A tyrosine on one of the target's helices marks the middle of this site, offering a ring for packing and a hydroxyl for hydrogen bonding, with isoleucines and arginines around it. The target was mitochondrial zinc maintenance protein 1 from Cryptococcus, and the binder was a 94-residue minibinder.

Target sequence: MVRSGIQQDVISLYRHGIQAMMNKPSESRPAFLLHLRYNFRNPSLKPREYIAIEHQLRKMSRMIEMLSDSSVQSISVSDEMKSWWTREVAKAQSRQSELEK

Starting binder: QDFFDILDYLLSPDEEIRKLGINNLVNFLRRNRDEDVSEEEISEIQRYLESGSVSEKELINAIFDFAEAVFDGESERDARRELARNILRIARSR

Co-folded model of the target and the binder:
């Protein structure tokens, strides 16, 4: 059973977004993927902020639709997005190192 | 959320980040202690993921099928078993 319409919408939207970005040229694809993951994780919303979550999902849906257009072949990534991704990876590497102890 | 992290790492152009994703996925598949998936099968999955010849679209579908199964109320153990079997099918179709 689907537990929540919002949770299903999040999974479906992210699946659609990833599939769309995978159709982009391989040289620009990492930038599209970073844009997608950054906007899905920022701002960080608490589970019961459903009005804010629905607003974010609509914004994400519009963004994915715009980026999916075949005329959009490249995208720039801000320094904030790059820094965010570097920090997220460092956290994951640190967690894995601790588990191996 | 952890599954989306794994997917993001597996799709990274950075070799070290891809290895992080591979290790996380393999460890996740090993959590099931009833051994429905053998060590030989998990080793086969790991070799496929490390091969550099990964079918990204099929792998993406397998991971999202797993996520949807869990949110649809299937047990994590059963969903994890099906994920492993789906990745094996993809690896063997090459």
């Amino acid at each position: 059973m689907v537990r929540s319409g919002i949770q299903q919408d999040v999974i479906s939207l992210y699946r659609h977004g990833i599939q769309a970005m995978m159709n982009k040229p391989s040289e620009s694809r990492p930038a599209f993927l970073l844009h997608l993951r950054y906007n899905f994780r920022n701002p960080s919303l608490k589970p019961r902020e459903y009005i804010a979550i629905e607003h974010q999902l609509r914004k994400m849906s519009r963004m994915i639709e715009m980026l999916s257009d075949s005329s959009v072949q490249s995208i720039s990534v801000s320094d904030e997005m790059k820094s965010w991704w570097t920090r997220e990876v460092a956290k994951a590497q640190s967690r894995q190192s601790e588990l191996e102890k | 959320q952890d599954f989306f992290d794994i997917l993001d790492y597996l799709l990274s152009p950075d070799e070290e980040i891809r290895k992080l994703g591979i290790n996380n996925l393999v460890n996740f598949l090993r959590r099931n202690r009833d051994e429905d998936v053998s060590e030989e099968e998990i080793s086969e999955i790991q070799r496929y993921l490390e091969s550099g010849s990964v079918s990204e679209k099929e792998l993406i579908n397998a991971i999202f099928d797993f996520a949807e199964a869990v949110f649809d109320g299937e047990s994590e153990r059963d969903a994890r078993r099906e994920l492993a079997r789906n990745i094996l099918r993809i690896a063997r179709s090459r």

All structures and binding outcomes described here came from computational prediction, not from measurement.

The binder met the target's Tyr14 and its surroundings mainly through helices 1 and 4, while helix 2 lay against the target's C-terminal helix. Each design was built on, and compared with, the best one so far, called the reference.

## Design 1: positions 64 and 71

Leucine went in place of Phe64 and isoleucine in place of Phe71, both on binder helix 4. Phe64 had rested on the target's Tyr14, Arg15 and Ile18, and Phe71 on Gln7 and Ile11. The predicted effect on binding, judged against the starting reference, was a reduction.

Ile71 kept the same partners, but Leu64 reached only the target's Ile11 and Arg15. Losing the ring against Tyr14 and Ile18 was the likelier cause, though the pairing left this open.

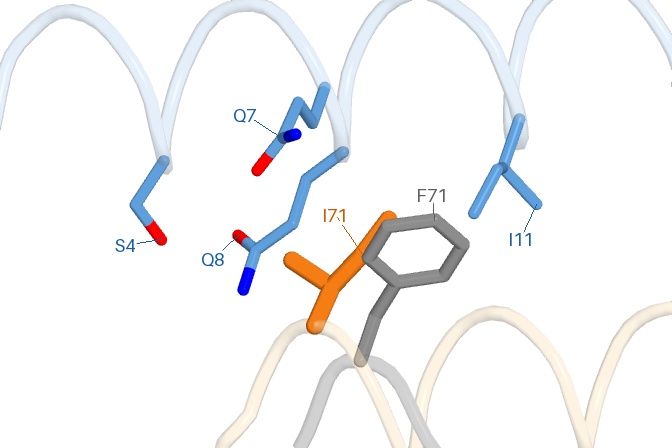
Isoleucine in place of binder Phe71 near target Gln7 and Ile11, with the old side chain gray, the new one orange and target residues blue. Throughout, dashed lines are the polar contacts of just the one model drawn; the description keeps to bonds found in a majority of the models.

## Design 2: position 5

Glutamine was put in place of Asp5, a helix 1 residue that had formed a salt bridge with the target's Arg41. Carrying this substitution, the binder was improved in predicted binding, and it became the reference.

Gln5 only brushed the target's Arg41, Glu88 and Arg95, while the binder's Asp2 took over the salt bridge. A neutral amide may have suited these mixed charges better than an acid.

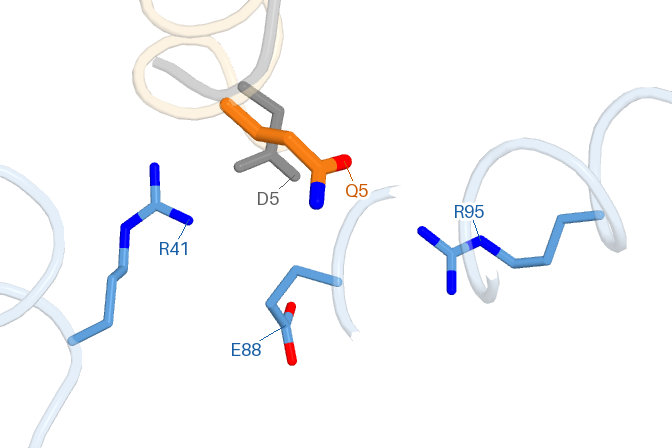
Glutamine in place of binder Asp5, near target Arg41, Glu88 and Arg95.

## Design 3: positions 8 and 20

Valine stood in place of Asp8 on helix 1, and arginine in place of Leu20 on helix 2. Asp8 had hydrogen-bonded to the target's Tyr14, lain against Trp85 and paired with Arg37 and Arg41. Leu20 had covered the target's Ala92, Gln93 and Gln96. This form was predicted to grip far less tightly than the reference.

No reliable bound arrangement emerged. Valine could make none of aspartate's polar bonds, a plausible cause, but the arginine may have contributed.

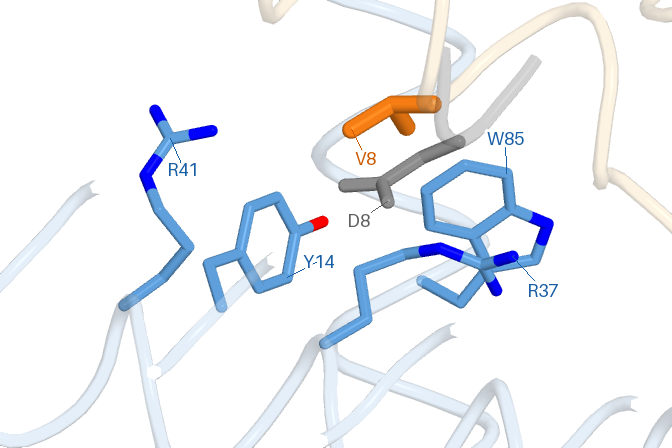
Valine in place of binder Asp8, with target Tyr14, Arg37, Arg41 and Trp85.

## Design 4: position 64

This design had valine in place of Phe64, the binder's ring against target Tyr14, Arg15 and Ile18. The modelled complex was likely far looser than with the reference.

The binder could not be placed with confidence. Valine is hydrophobic but short, and probably could not span the surface the ring had covered.

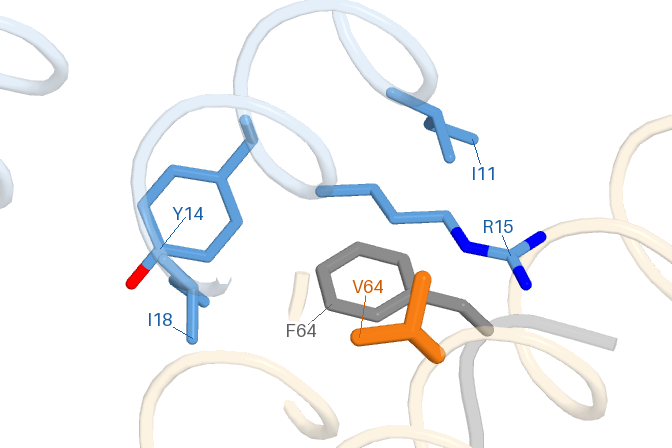
Valine in place of binder Phe64, with target Ile11, Tyr14, Arg15 and Ile18.

## Design 5: positions 17 and 71

Glycine went in place of Ile17, which had leaned from helix 2 onto the target's Trp85 and Val89. Serine went in place of Phe71, which had touched target Ser4, Gln7, Gln8 and Ile11. Here the substitutions kept predicted binding about steady, and the reference stayed.

Gly17 made no lasting contact and Ser71 only grazed the target, while the binder's Leu20 picked up Val89 and its Glu16 bonded to Gln93. Neither large side chain seemed essential.

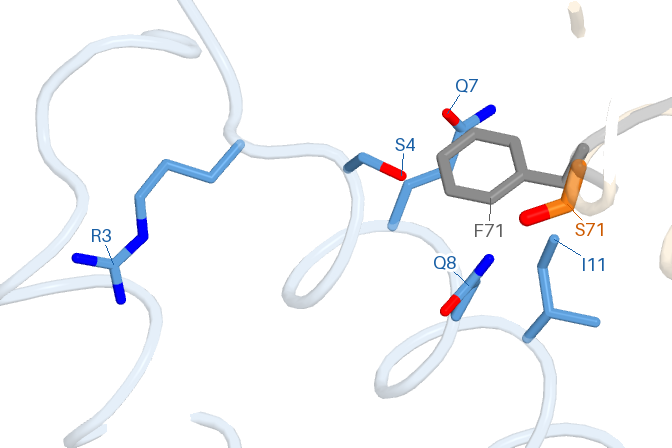
Serine in place of binder Phe71, near target Gln7, Gln8 and Ile11.

## Design 6: positions 17 and 24

Helix 2 received threonine in place of Ile17 and glutamine in place of Asn24. Ile17 had sat on the target's Trp85 and Val89, whereas Asn24 had scarcely reached Gln96. Swapped into the reference, the pair boosted predicted binding, and both were carried forward.

Thr17 lightly touched the target's Trp85 and Val89, and Gln24 skimmed Ala92 and Arg95. Such faint contacts did not explain the gain, and neither substitution could be credited alone.

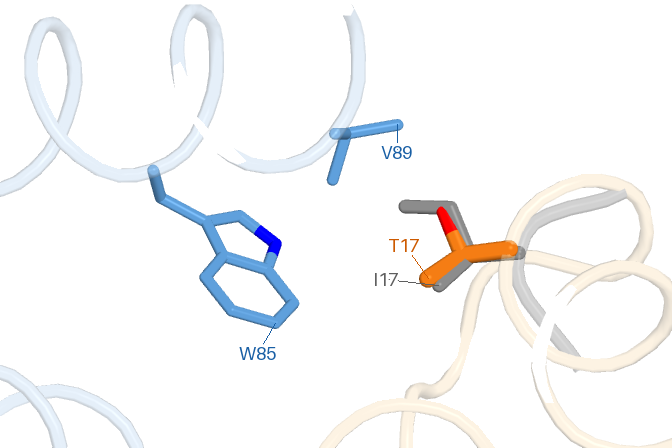
Threonine in place of binder Ile17, beside target Trp85 and Val89.

## Design 7: position 64

Asparagine was tried in place of the binder's Phe64, which lay across target Tyr14, Arg15 and Ile18. The effect on computed binding, relative to the reference, was a large reduction.

The prediction settled on no dependable complex. A small polar amide was presumably a poor substitute for a broad nonpolar face.

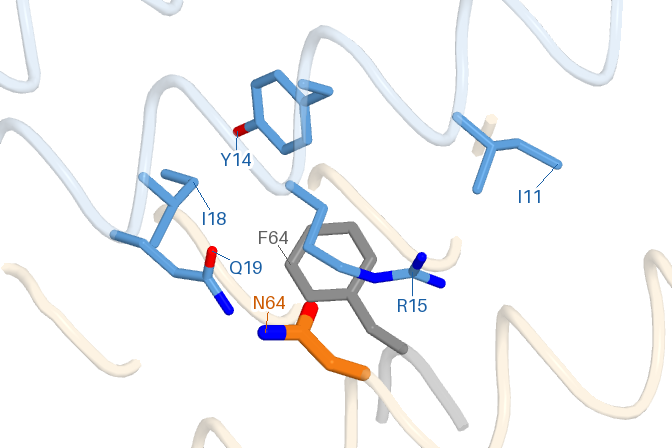
Asparagine in place of binder Phe64, with target Tyr14, Arg15 and Ile18.

## Design 8: position 7

Histidine went in place of Leu7, a helix 1 residue nestled against the target's Ile18. With it, the binder was severely impaired in predicted binding relative to the reference.

His7 touched the target's Ile18 and Tyr14 and even hydrogen-bonded to the tyrosine. However, the binder's Leu11 and Ile60 both lost Ile18. The polar ring apparently disturbed a hydrophobic cluster worth more than the new bond.

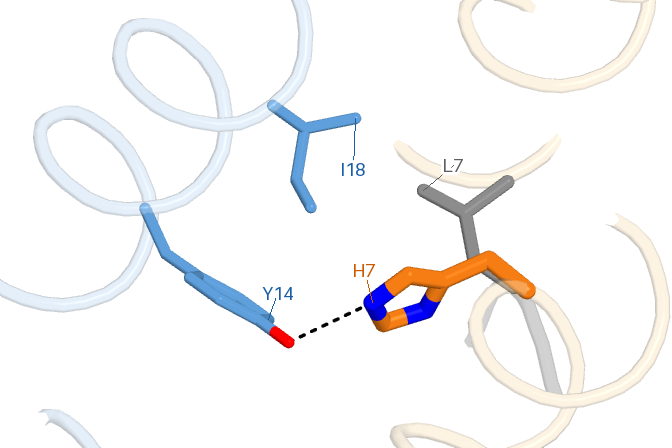
Histidine in place of binder Leu7, beside target Tyr14 and Ile18.

## Design 9: positions 8 and 20

The binder took glutamate in place of Asp8 and glutamine in place of Leu20. Asp8 had engaged the target's Tyr14, Arg37 and Trp85, and Leu20 its Ala92, Gln93 and Gln96. This form was expected to hold the target much less tightly than the reference.

Glu8 kept the bond to Tyr14 but formed its salt bridge with Arg41 instead of Arg37, and Gln20 touched only Gln93. The binder's Phe4 lost target Ile11, and its Leu7 lost Ile18. The longer acid may have displaced helix 1, though reduced packing at position 20 could also have mattered.

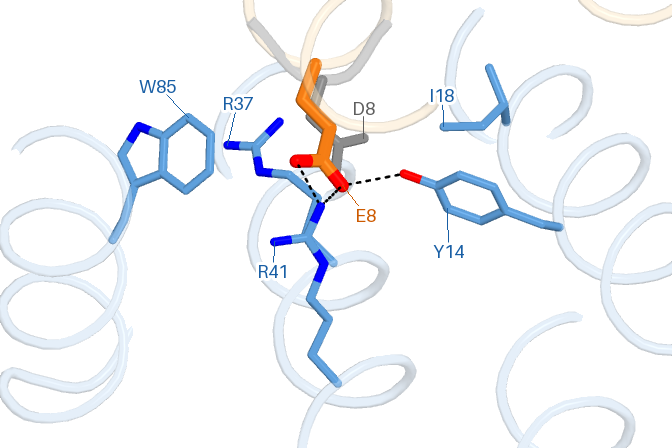
Glutamate in place of binder Asp8, with target Tyr14, Arg37, Arg41 and Trp85.

## Design 10: position 68

Leucine was put in place of Glu68, which reached from helix 4 to lie on the target's Ile11 and pair with Arg15. The predicted complex was likely looser than with the reference.

Leu68 retained the Ile11 contact but could not form the salt bridge. A purely nonpolar side chain probably suited this spot beside an arginine poorly.

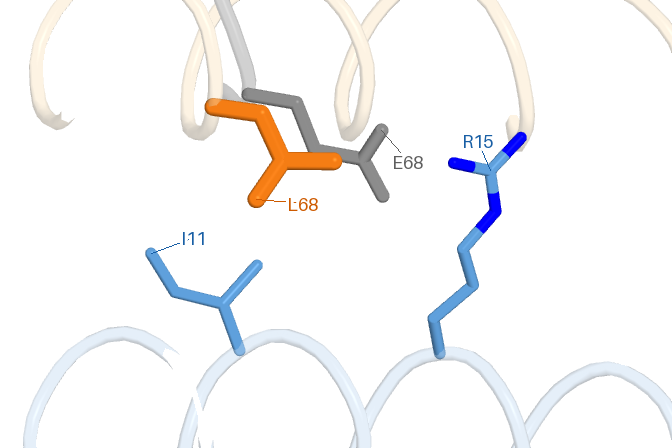
Leucine in place of binder Glu68, beside target Ile11 and Arg15.

## Design 11: position 64

This design carried glutamate in place of Phe64, the binder's contact with target Tyr14, Arg15 and Ile18. Here the substitution sharply lowered predicted binding against the reference.

No trustworthy binding mode was found. Although Arg15 offered an opposite charge, burying a carboxylate against Tyr14 and Ile18 was probably too costly.

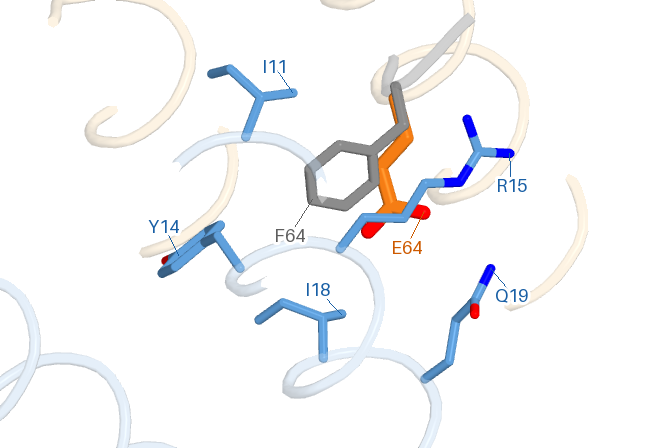
Glutamate in place of binder Phe64, with target Tyr14, Arg15 and Ile18.

## Design 12: positions 17 and 68

Alanine went in place of Thr17, which had grazed the target's Trp85 and Val89, and glutamine in place of Glu68, the partner of target Ile11 and Arg15. Introduced into the reference, the pair did not appreciably alter predicted binding and was not kept.

Ala17 remained a marginal contact. Gln68 gave up both earlier partners but hydrogen-bonded to the target's Gln8, suggesting that another polar interaction could stand in for the salt bridge.

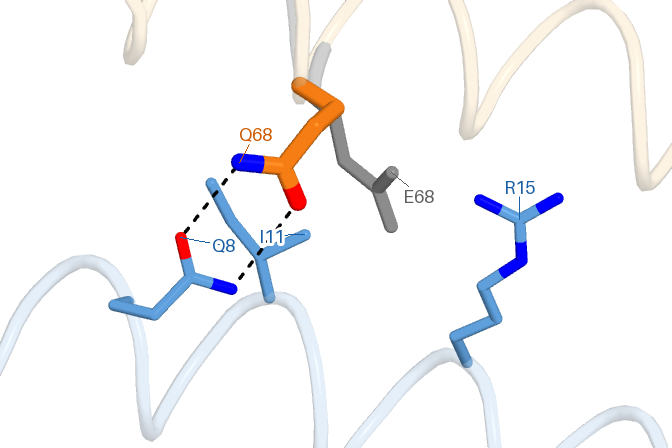
Glutamine in place of binder Glu68, near target Gln8, Ile11 and Arg15.

## Design 13: position 64

Leucine in place of the binder's Phe64 was now tried alone, removing the ring from target Tyr14, Arg15 and Ile18. Its predicted effect on binding, judged against the reference, was a steep reduction.

Leu64 touched only Arg15, while the binder's Leu7 lost target Ile18 and its Ile60 lost Met22. Even a sizeable aliphatic side chain seemed unable to replace the flat ring, which may also have supported the neighbouring packing.

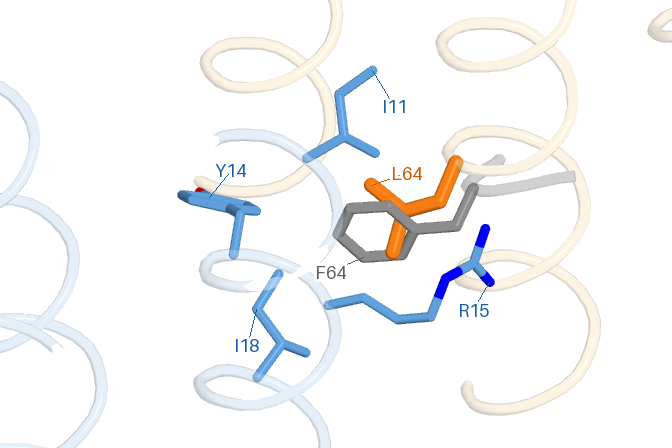
Leucine in place of binder Phe64, with target Ile11, Tyr14, Arg15 and Ile18.

## Design 14: position 11

Alanine stood in place of Leu11, which had pressed from helix 1 against the target's Ile18 and Met22. Carrying alanine, the binder was greatly impaired in modelled binding compared with the reference.

Ala11 made only glancing contact with target Leu33, and the binder's Leu7 and Ile60 both came away from Ile18. Shortening one member probably loosened the whole hydrophobic cluster.

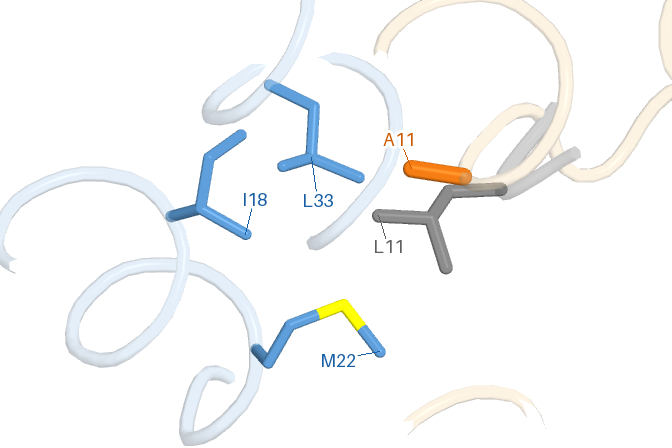
Alanine in place of binder Leu11, near target Ile18, Met22 and Leu33.

## Design 15: positions 4 and 61

Glutamate went in place of Phe4 on helix 1, and leucine in place of Asn61 on helix 4. Phe4 had covered the target's Ile11 and Tyr14, and Asn61 had hydrogen-bonded to Arg15. This form was predicted to grip far more weakly than the reference.

Glu4 kept only Tyr14, and Leu61 merely skirted Arg15 and Gln19. A charge now faced a nonpolar patch and a hydrogen bond was gone, so either substitution could have been responsible.

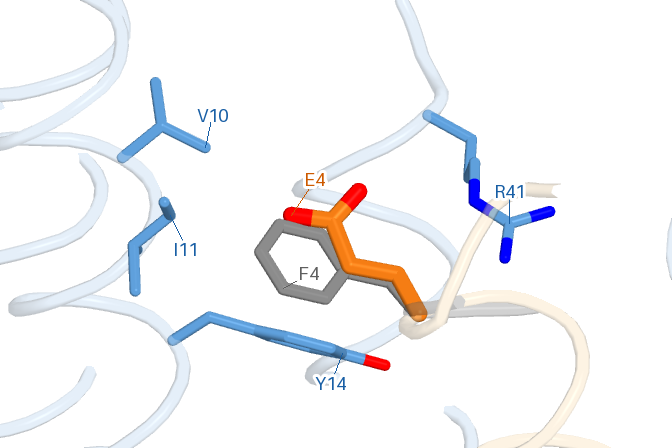
Glutamate in place of binder Phe4, near target Val10, Ile11, Tyr14 and Arg41.

## Design 16: positions 9 and 71

The binder received phenylalanine in place of Tyr9 and alanine in place of Phe71. Tyr9, on helix 1, had rested on the target's Trp85 and Ala92, and Phe71 on Arg3, Gln7, Gln8 and Ile11. The computed complex was likely tighter than with the reference, and both substitutions were kept.

Phe9 added the target's Val89 to its contacts. Ala71 touched only Gln7, while the binder's Ala67 gained Ile11. Dropping the hydroxyl may have suited a nonpolar patch, and the smaller residue may have let helix 4 settle, but their shares could not be separated.

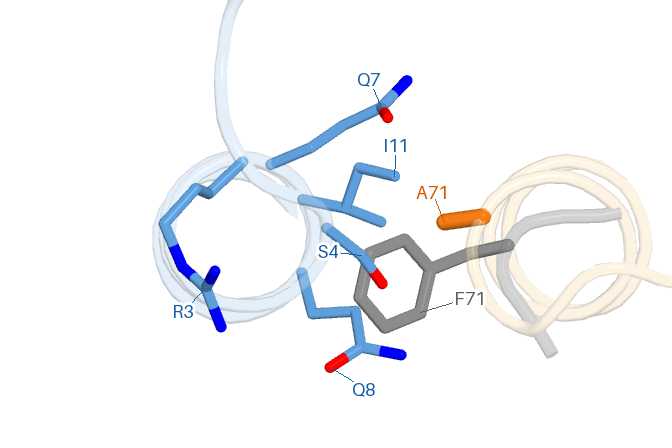
Alanine in place of binder Phe71, near target Gln7, Gln8 and Ile11.

## What the target wants from a binder

Design 16 was the best overall, with a confidently modelled interface and far better predicted binding than the start. It carried Gln5, Phe9, Thr17, Gln24 and Ala71.

Final binder: QDFFQILDFLLSPDEETRKLGINQLVNFLRRNRDEDVSEEEISEIQRYLESGSVSEKELINAIFDFAEAVADGESERDARRELARNILRIARSR

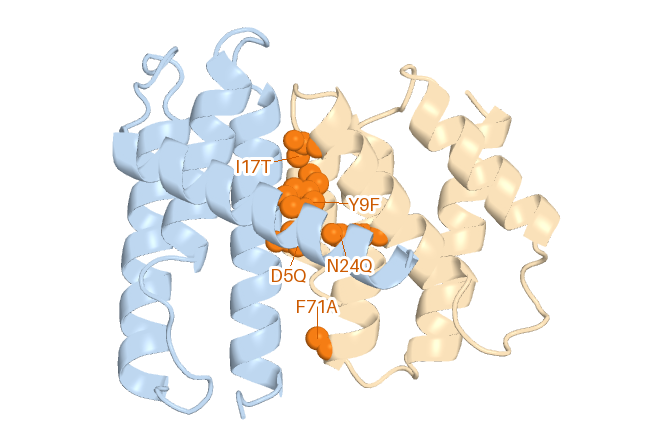
The final complex, with the target pale blue, the binder pale orange and side chains that differ from the start as orange spheres.

The predictions favored a hydrophobic centre on the target's Ile11, Tyr14, Ile18 and Met22. Binder position 64 needed its aromatic ring, since leucine, valine, asparagine and glutamate all fared poorly. Positions 7 and 11 favored leucine, sharing target Ile18 with the binder's Ile60. Binder Phe4 probably belonged to this centre too, though it was never changed alone.

Around it, the predictions favored polar partners for the target's arginines: a short acid at binder position 8, facing Tyr14 and Arg37, and polar residues at 61 and 68, near Arg15. Neutral glutamine was preferred at 5. Along the target's C-terminal helix, the best design used binder Phe9 and Leu20, while binder positions 17 and 71 tolerated small residues. The evidence for 8, 9, 17, 20, 61 and 71 came only from paired substitutions.

The predictions argued against shrinking the central side chains, placing polar or charged groups among them, and exchanging the polar partners of the target's arginines for hydrophobic residues.